Interviewer: What is the target, and where does the binder meet it?

Designer: The target is a bacterial toxin of the BrnT family. The binder, a nanobody of 116 residues, sits against several of its strands, the neighboring loops and a spot on a helix. Every structure and outcome here is a computer prediction, with nothing measured in the lab.

Interviewer: The target sequence is: MALEFEWDENKATANYQKHGISFDEAKTVFNDPFSLTIADPQHSLDEDRYIDIGLSAKGRILVIVYTERKSKIRIISCRQATAREQSTYEQQ

The starting nanobody is: QLQLVESGGGLVQAGGSMRLSCAASGTFLPKVAGWHRQAPGKQRELVAKIDRFGTEYDDSVKGRFTISRDNTKNTVYLQMNSLKVEDTAVYYCAAALNTGEGFDYWGQGTQVTVSS

The two are predicted to dock like this:
């Protein structure tokens, strides 16, 4: 069963301008069987928010902020992992 | 590191219902979670498993048991309906942080006793 993704195109453009990471690359992290997931408690009433740390198809370790909406993953932002975050991923 | 604590077990009459809970503590959410059970004199067996792609059930519990999870509470549930004496066992919560192989973390177990 394949995962479905969605996002706000304006946020994707802004994220690319700021971090140099496309959401098309970010979604490939969800194919990484060794990615790590952290719940990110929300103060809003909309949906639960999560952070994944994992390897993209381009070979970089990314940090992805997203929500789950029924059967879809909505990507909110993404960036390259810091050295500390990369260490956490690699030492698992 | 992940710590699992089961609750909700106890004594119930046949035909009854019971809900088991498994609270997970730790920084990371598990990718895979499940319930196993071990009846006296028997091997531990998988009852139900849940991951991002779906659920899996042992044939003996299909239609009667439902596994679910609440990621905001980092908790996994097993709703057991239409209980039979044969469901009497110690039920164990299990989890893994990645989708590699098998379950890496286990709870202490909770006794479920179904009386006729």
């Amino acid at each position: 069963m394949a995962l479905e993704f969605e996002w706000d195109e304006n946020k994707a453009t802004a994220n690319y301008q700021k971090h140099g990471i496309s959401f098309d690359e970010a979604k490939t992290v969800f194919n990484d069987p060794f990615s790590l997931t952290i719940a990110d408690p929300q103060h809003s009433l909309d949906e639960d928010r999560y952070i994944d740390i994992g390897l993209s198809a381009k070979g970089r370790i990314l940090v992805i902020v997203y929500t789950e909406r029924k059967s879809k993953i909505r990507i909110i932002s993404c960036r390259q992992a810091t050295a500390r975050e990369q260490s956490t991923y690699e030492q698992q | 590191q992940l710590q699992l604590v089961e609750s909700g077990g106890g004594l119930v009459q046949a035909g009854g219902s019971m809900r088991l809970s498994c609270a997970a503590s730790g920084t990371f959410l598990p990718k895979v979670a499940g319930w196993h059970r071990q009846a006296p004199g028997k091997q531990r067996e998988l009852v139900a498993k849940i991951d991002r792609f779906g659920t899996e059930y042992d044939d003996s519990v299909k239609g009667r048991f439902t596994i679910s999870r609440d990621n905001t509470k980092n908790t996994v549930y097993l709703q057991m309906n239409s209980l039979k004496v044969e469901d009497t066992a110690v039920y164990y919560c299990a989890a893994a942080l990645n989708t590699g192989e098998g379950f890496d973390y286990w709870g202490q177990g909770t006794q479920v006793t179904v009386s006729s």

How do they fit together?

Designer: I number residues sequentially along each chain, without an antibody scheme. In the binder's first binding loop, CDR1, Phe28, Leu29 and Lys31 lie along the target's stretch from Ser35 to Ala39. In CDR2, Arg52 pairs with the target's Glu68. In CDR3, Asn98 and Thr99 meet the target's loop at Pro33 and Phe34. Each candidate is made from the best design so far, the template, and compared with it.

Interviewer: What happens on changing the binder's leucine 29 to isoleucine?

Designer: The modelled interface holds level, so the template stays. Both residues make a backbone hydrogen bond with the target's Thr37 and rest against its Thr37, Ala39 and Tyr50. The patch seems to accept either hydrophobic shape. The binder's Asn98 also gains a hydrogen bond to the target's Gln92, without evident benefit.

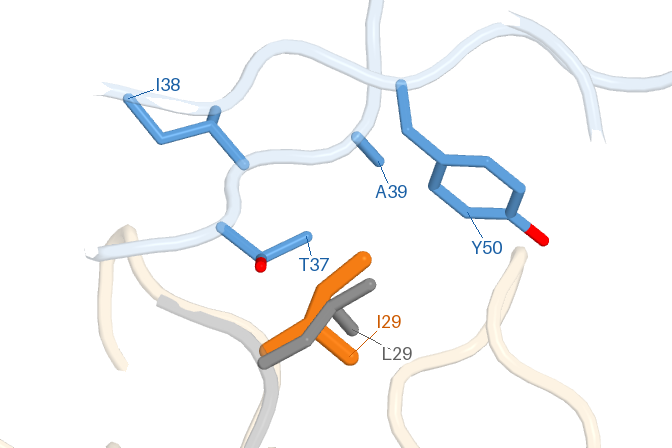
Leucine 29 to isoleucine, with the old side chain gray, the new one orange, and the target's Thr37, Ile38, Ala39 and Tyr50 blue. In every panel, a dashed line is a polar contact in that particular model; only those that persist from model to model count as bonds in the text.

Interviewer: And leucine 29 to serine, with asparagine 98 to leucine?

Designer: The calculation disfavors that candidate. It yields no reliable pose, so I can only reason from the old contacts. Serine is probably too small and polar to cover the target's Ala39 and Tyr50, but replacing Asn98 beside the target's Phe34 may also cost something.

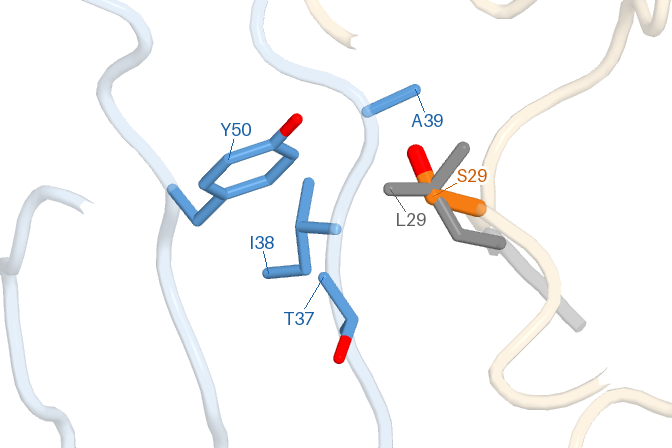
Leucine 29 to serine, beside the target's Thr37, Ile38, Ala39 and Tyr50.

Interviewer: How about phenylalanine 28 to threonine and lysine 31 to phenylalanine?

Designer: The modelled interface deteriorates sharply, and the binder's placement becomes uncertain. In the template, Phe28 lies against the target's Leu36, Ile38 and Thr88, while Lys31 hydrogen-bonds to the target's Ser35 and Thr37. Threonine offers much less nonpolar surface, and a phenyl ring cannot donate those bonds, so either change could be responsible.

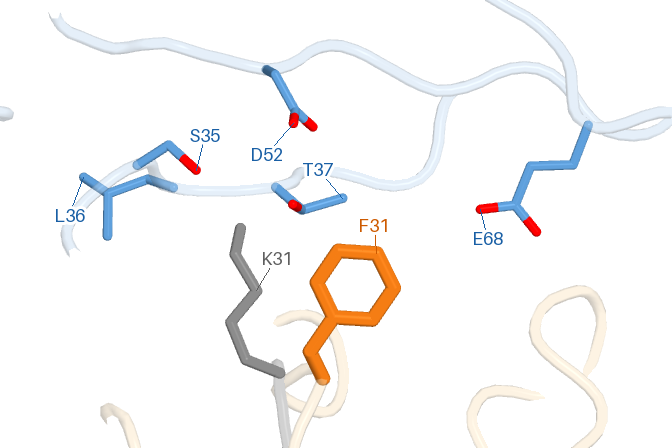
Lysine 31 to phenylalanine, laid onto the template's pose, with the target's Ser35, Thr37, Asp52 and Glu68.

Interviewer: What about leucine 29 to lysine plus arginine 52 to serine?

Designer: This pair is strongly disfavored, with no dependable pose to inspect. The template's Arg52 touches the target's Leu3, hydrogen-bonds to its Tyr66 and forms a salt bridge with its Glu68. Serine has neither that reach nor that charge, and lysine would bring a charge to a patch that leucine covers with hydrocarbon.

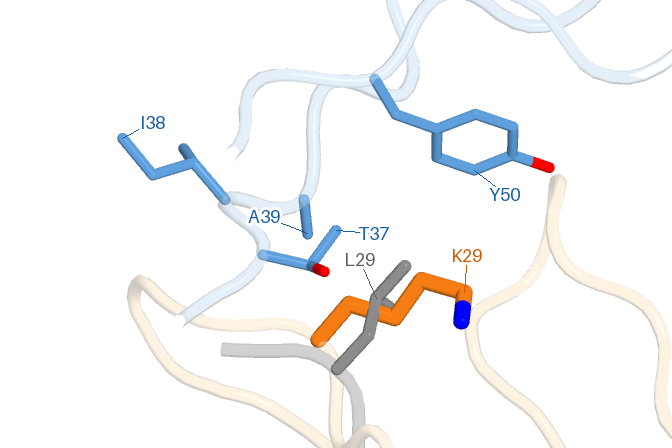
Leucine 29 to lysine, near the target's Thr37, Ile38, Ala39 and Tyr50.

Interviewer: And phenylalanine 28 to glutamate alone?

Designer: That single change makes the modelled interface deteriorate greatly. The new contacts can't be trusted, but the likely problem is trading an aromatic ring for a carboxylate beside the target's Leu36 and Ile38. Those hydrophobic side chains cannot compensate a charged group for the water it would shed.

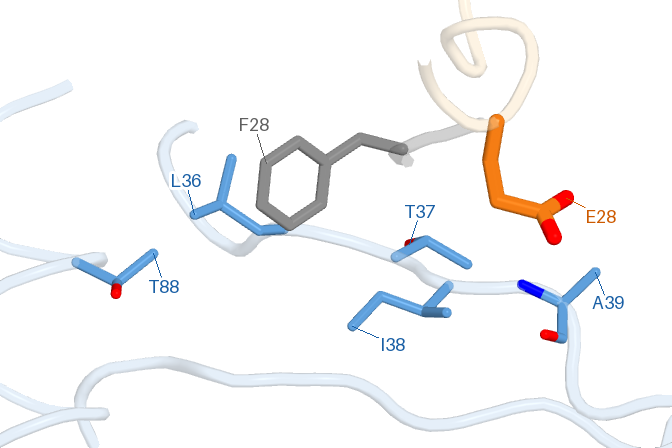
Phenylalanine 28 to glutamate, laid onto the template's pose, with the target's Leu36, Ile38 and Thr88.

Interviewer: What comes of threonine 27 to glutamine with phenylalanine 53 to isoleucine?

Designer: The calculation has no real preference. Thr27 rests on the target's Ile38, whereas glutamine only brushes that residue and Thr37. Phe53 covers the target's Met1 and Leu3, whereas isoleucine just grazes Met1. Both contacts thin out without penalty, which suggests they are peripheral.

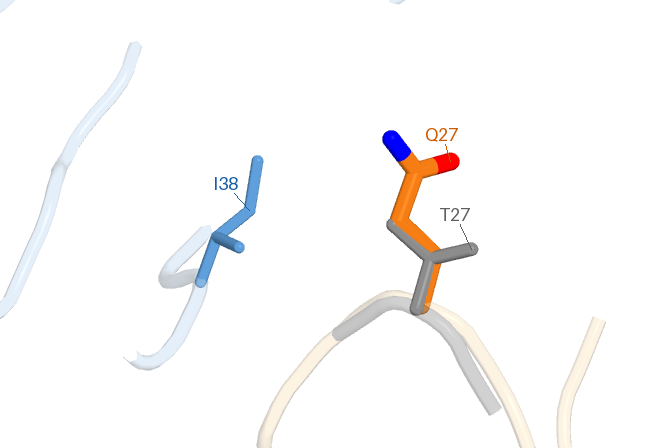
Threonine 27 to glutamine, next to the target's Ile38.

Interviewer: And phenylalanine 53 to aspartate?

Designer: Again the modelled interface is essentially unchanged. Aspartate keeps no lasting contact with the target, so the ring's packing against the target's Met1 and Leu3 appears dispensable. A contact can be visible in a structure and still contribute little.

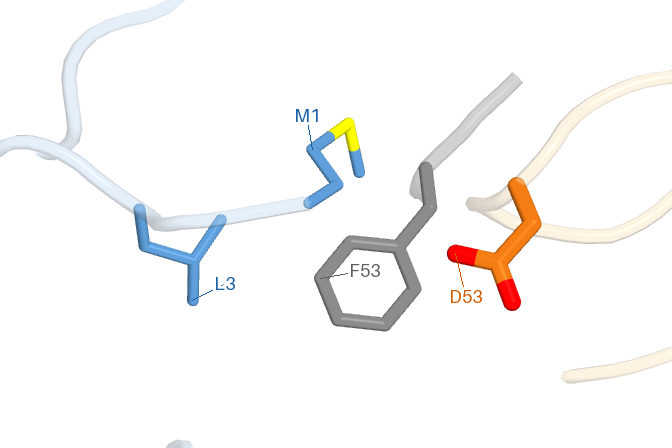
Phenylalanine 53 to aspartate, with the target's Met1 and Leu3.

Interviewer: Take lysine 31 to tryptophan, with asparagine 98 to leucine.

Designer: It is heavily disfavored, and no convincing pose emerges. A bulky indole probably cannot reproduce the bonds from lysine's flexible tip to the target's Ser35 and Thr37. The leucine, replacing a polar residue by the target's Phe34, may share the blame.

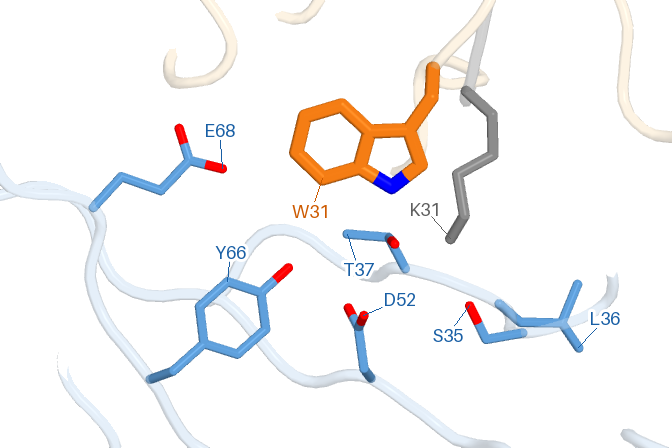
Lysine 31 to tryptophan, laid onto the template's pose, with the target's Ser35, Thr37, Asp52, Tyr66 and Glu68.

Interviewer: How does leucine 29 to histidine fare with arginine 52 to phenylalanine?

Designer: The modelled interface deteriorates, leaving the new contacts unresolved. Histidine is more polar than the leucine that lies on the target's Tyr50, and phenylalanine cannot form a salt bridge with the target's Glu68. Both are plausible costs.

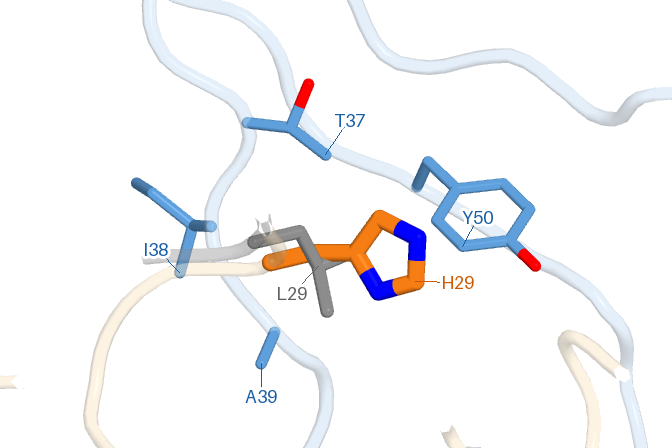
Leucine 29 to histidine, beside the target's Thr37, Ile38, Ala39 and Tyr50.

Interviewer: And leucine 29 to isoleucine with phenylalanine 53 to glutamate?

Designer: That candidate ties with the template, which is still the starting design. Isoleucine keeps leucine's contacts and adds the target's Ile38, while glutamate only skims the target's Met1. This fits the tolerance already seen for isoleucine at 29 and an acid at 53.

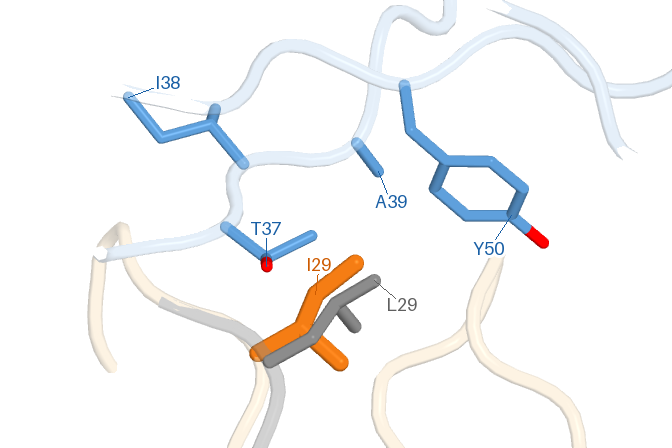
Leucine 29 to isoleucine, among the target's Thr37, Ile38, Ala39 and Tyr50.

Interviewer: What about alanine 33 to methionine and glycine 54 to serine?

Designer: The modelled interface improves, and both changes enter the template. Neither position has a steady target contact before or after, so the effect looks indirect. In CDR3, Asn98 gains a hydrogen bond to the target's Gln92, Gly100 a backbone bond with the target's Pro33, and Glu101 contact with the target's Phe34. Meanwhile, Leu29 loses the target's Ala39, and Arg52 the target's Leu3. The loops may settle differently, but the contacts don't say which change is responsible.

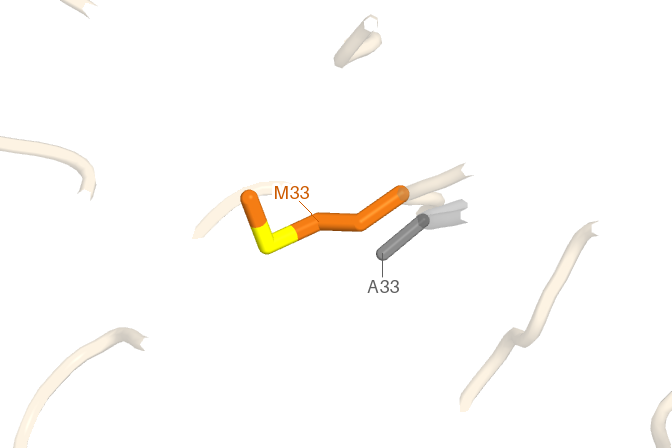
Alanine 33 to methionine, with no target residue close enough to draw.

Interviewer: Now leucine 29 to isoleucine, with glutamate 101 to arginine?

Designer: The calculation favors this candidate, and it becomes the template. Isoleucine keeps the backbone bond and extends the packing to the target's Ile38 and Ala39. Arginine lies on the target's Phe34 as glutamate does, but also donates a hydrogen bond to the backbone of the target's Gln92. Isoleucine's earlier neutrality hints at arginine, but the template differs now, so the credit stays with the pair.

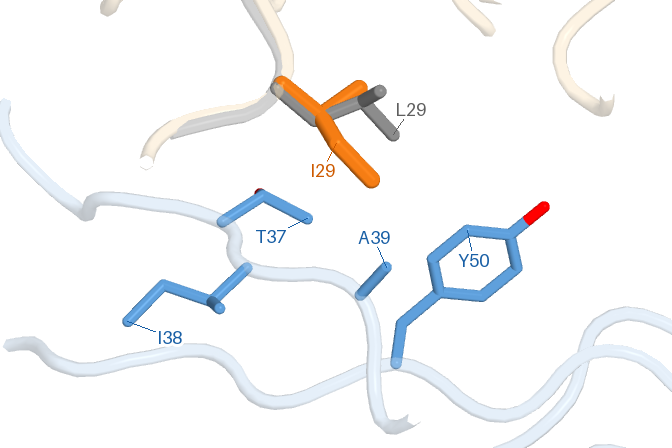
Leucine 29 to isoleucine, against the target's Thr37, Ile38, Ala39 and Tyr50.

Interviewer: And threonine 99 to methionine?

Designer: The modelled interface improves, so methionine is carried forward. The backbone-to-backbone bond with the target's Pro33 remains, while threonine's additional hydrogen bond gives way to packing against that proline. A flexible, nonpolar side chain seems to suit the ring better than a hydroxyl does. The binder's Arg52 also regains contact with the target's Leu3.

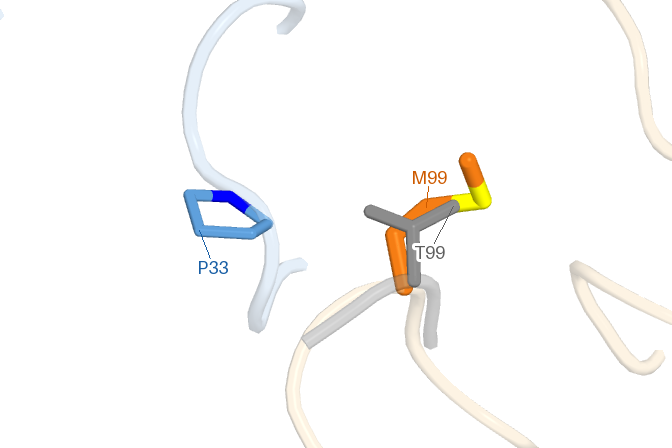
Threonine 99 to methionine, beside the target's Pro33.

Interviewer: Next door, what does glycine 100 to serine do?

Designer: It makes little difference to the calculation, and glycine stays. Serine preserves the backbone bond with the target's Pro33 and adds packing against its Pro33 and Phe34. There is apparently room for a small side chain, but no clear reward.

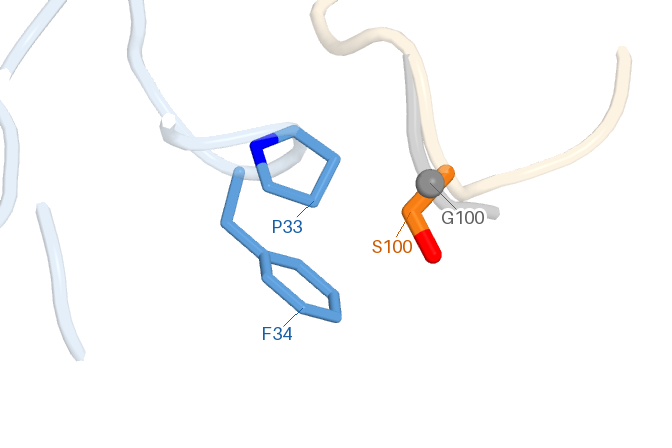
Glycine 100 to serine, with the target's Pro33 and Phe34.

Interviewer: What about lysine 31 to threonine with glycine 100 to methionine?

Designer: The modelled interface deteriorates severely. Threonine loses lysine's hydrogen bonds and hardly reaches the target's Ser35. Methionine lies against the target's Pro33 and Phe34 but lacks glycine's backbone bond. The disturbance seems to spread: the binder's Arg52 leaves the target's Tyr66 and Glu68 for the target's Asp52, and the binder's Arg101 loses its bond to the target's Gln92.

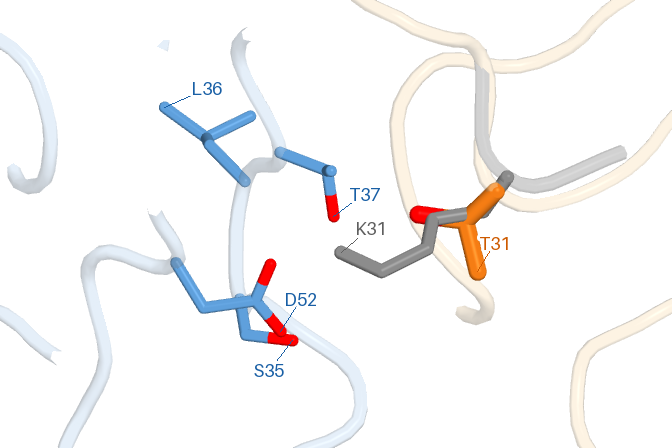
Lysine 31 to threonine, near the target's Ser35, Leu36, Thr37 and Asp52.

Interviewer: And lysine 31 to asparagine, with arginine 52 to phenylalanine?

Designer: That combination is disfavored. Asparagine keeps a hydrogen bond to the target's Thr37 but none to its Ser35. Phenylalanine merely grazes the target's Glu68, without arginine's salt bridge or hydrogen bond. The binder's Leu97 and Asn98 pick up contacts, apparently too little to compensate.

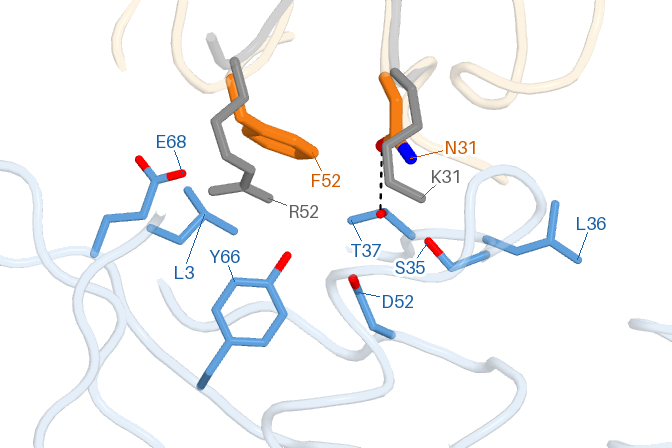
Arginine 52 to phenylalanine and lysine 31 to asparagine, with the target's Ser35, Thr37, Tyr66 and Glu68.

Interviewer: How about asparagine 98 to methionine and methionine 99 to valine?

Designer: The calculation disfavors them by a wide margin. Met98 touches the target's Phe34 and Gln92 but loses asparagine's hydrogen bond to Gln92. Val99 scarcely meets the target's Pro33, and its backbone bond is gone. The binder's Gly100 and Arg101 lose their hydrogen bonds too, suggesting that this stretch of CDR3 seats as a unit.

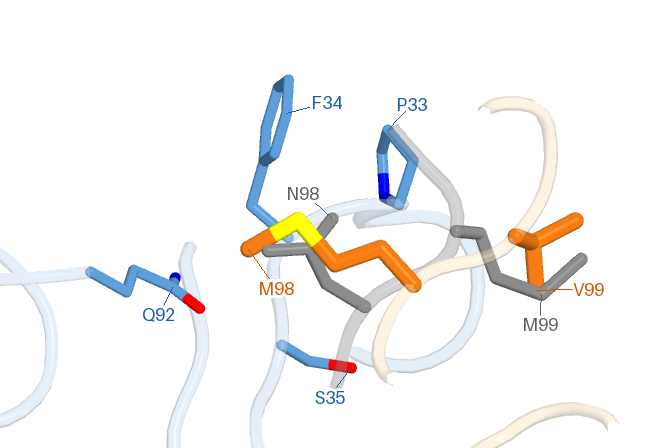
Asparagine 98 to methionine and methionine 99 to valine, with the target's Pro33, Phe34, Ser35 and Gln92.

Interviewer: What happens with lysine 31 to histidine and arginine 52 to histidine?

Designer: The modelled interface deteriorates. His31 hydrogen-bonds to the target's Thr37 but only leans on its Ser35. His52 hydrogen-bonds to the target's Glu68 in place of the salt bridge, and misses its Tyr66. Being shorter and mostly neutral, histidine probably substitutes only partly for these long, positive side chains.

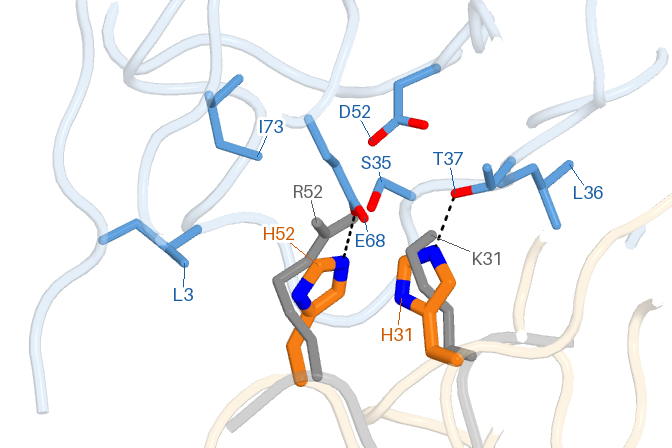
Lysine 31 to histidine and arginine 52 to histidine, with the target's Ser35, Thr37, Asp52 and Glu68.

Interviewer: And phenylalanine 28 to isoleucine, with glycine 100 to asparagine?

Designer: This candidate is disfavored. Isoleucine gives up the ring's packing against the target's Leu36, Ile38 and Thr88 for a light touch on its Thr37 and Ile38. Asparagine makes the same contacts as the tolerated serine at 100, so I suspect the lost ring, though the pair doesn't isolate it.

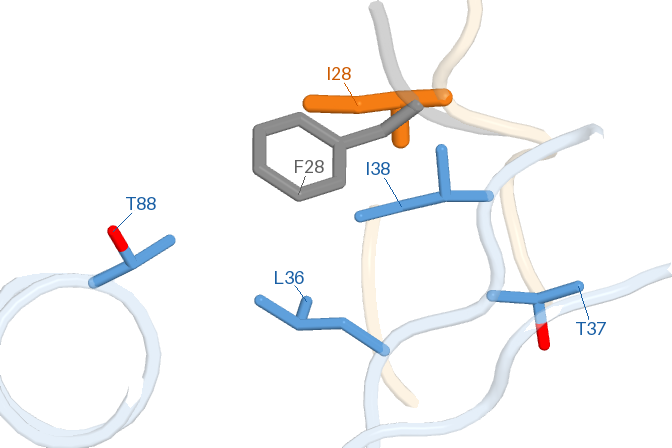
Phenylalanine 28 to isoleucine, beside the target's Leu36, Thr37, Ile38 and Thr88.

Interviewer: Which design comes out best overall?

Designer: The template carrying leucine 29 to isoleucine, alanine 33 to methionine, glycine 54 to serine, threonine 99 to methionine and glutamate 101 to arginine. The calculation strongly favors it over the start, although confidence in its predicted interface is only moderate.

Its sequence is: QLQLVESGGGLVQAGGSMRLSCAASGTFIPKVMGWHRQAPGKQRELVAKIDRFSTEYDDSVKGRFTISRDNTKNTVYLQMNSLKVEDTAVYYCAAALNMGRGFDYWGQGTQVTVSS

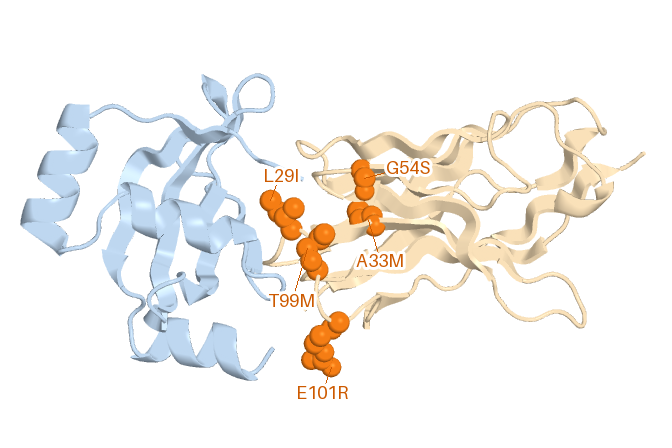
The whole final complex, with the target pale blue, the binder pale orange and the side chains that differ from the start as orange spheres.

Interviewer: So what does this target want from a binder?

Designer: In CDR1, the predictions favor an aromatic Phe28 over the target's Leu36, Ile38 and Thr88, and leucine or isoleucine at 29, with its backbone bonded to the target's Thr37. They also favor two long, positive side chains: Lys31 for the target's Ser35 and Thr37, and CDR2's Arg52 for the target's Tyr66 and Glu68.

In CDR3, they favor a nonpolar Met99 and a small residue at 100, both bonded through the backbone to the target's Pro33. On either side, Asn98 and Arg101 rest on the target's Phe34 and hydrogen-bond to its Gln92. The binder's Met33 and Ser54 are favored together without steady target contacts, while its positions 27 and 53 look tolerant.

The clearest thing to avoid is glutamate at 28. Candidates that put a polar residue at 29, or replace Lys31, Arg52 or Asn98, are also consistently disfavored, though those lessons come from paired changes and are less certain for any one position.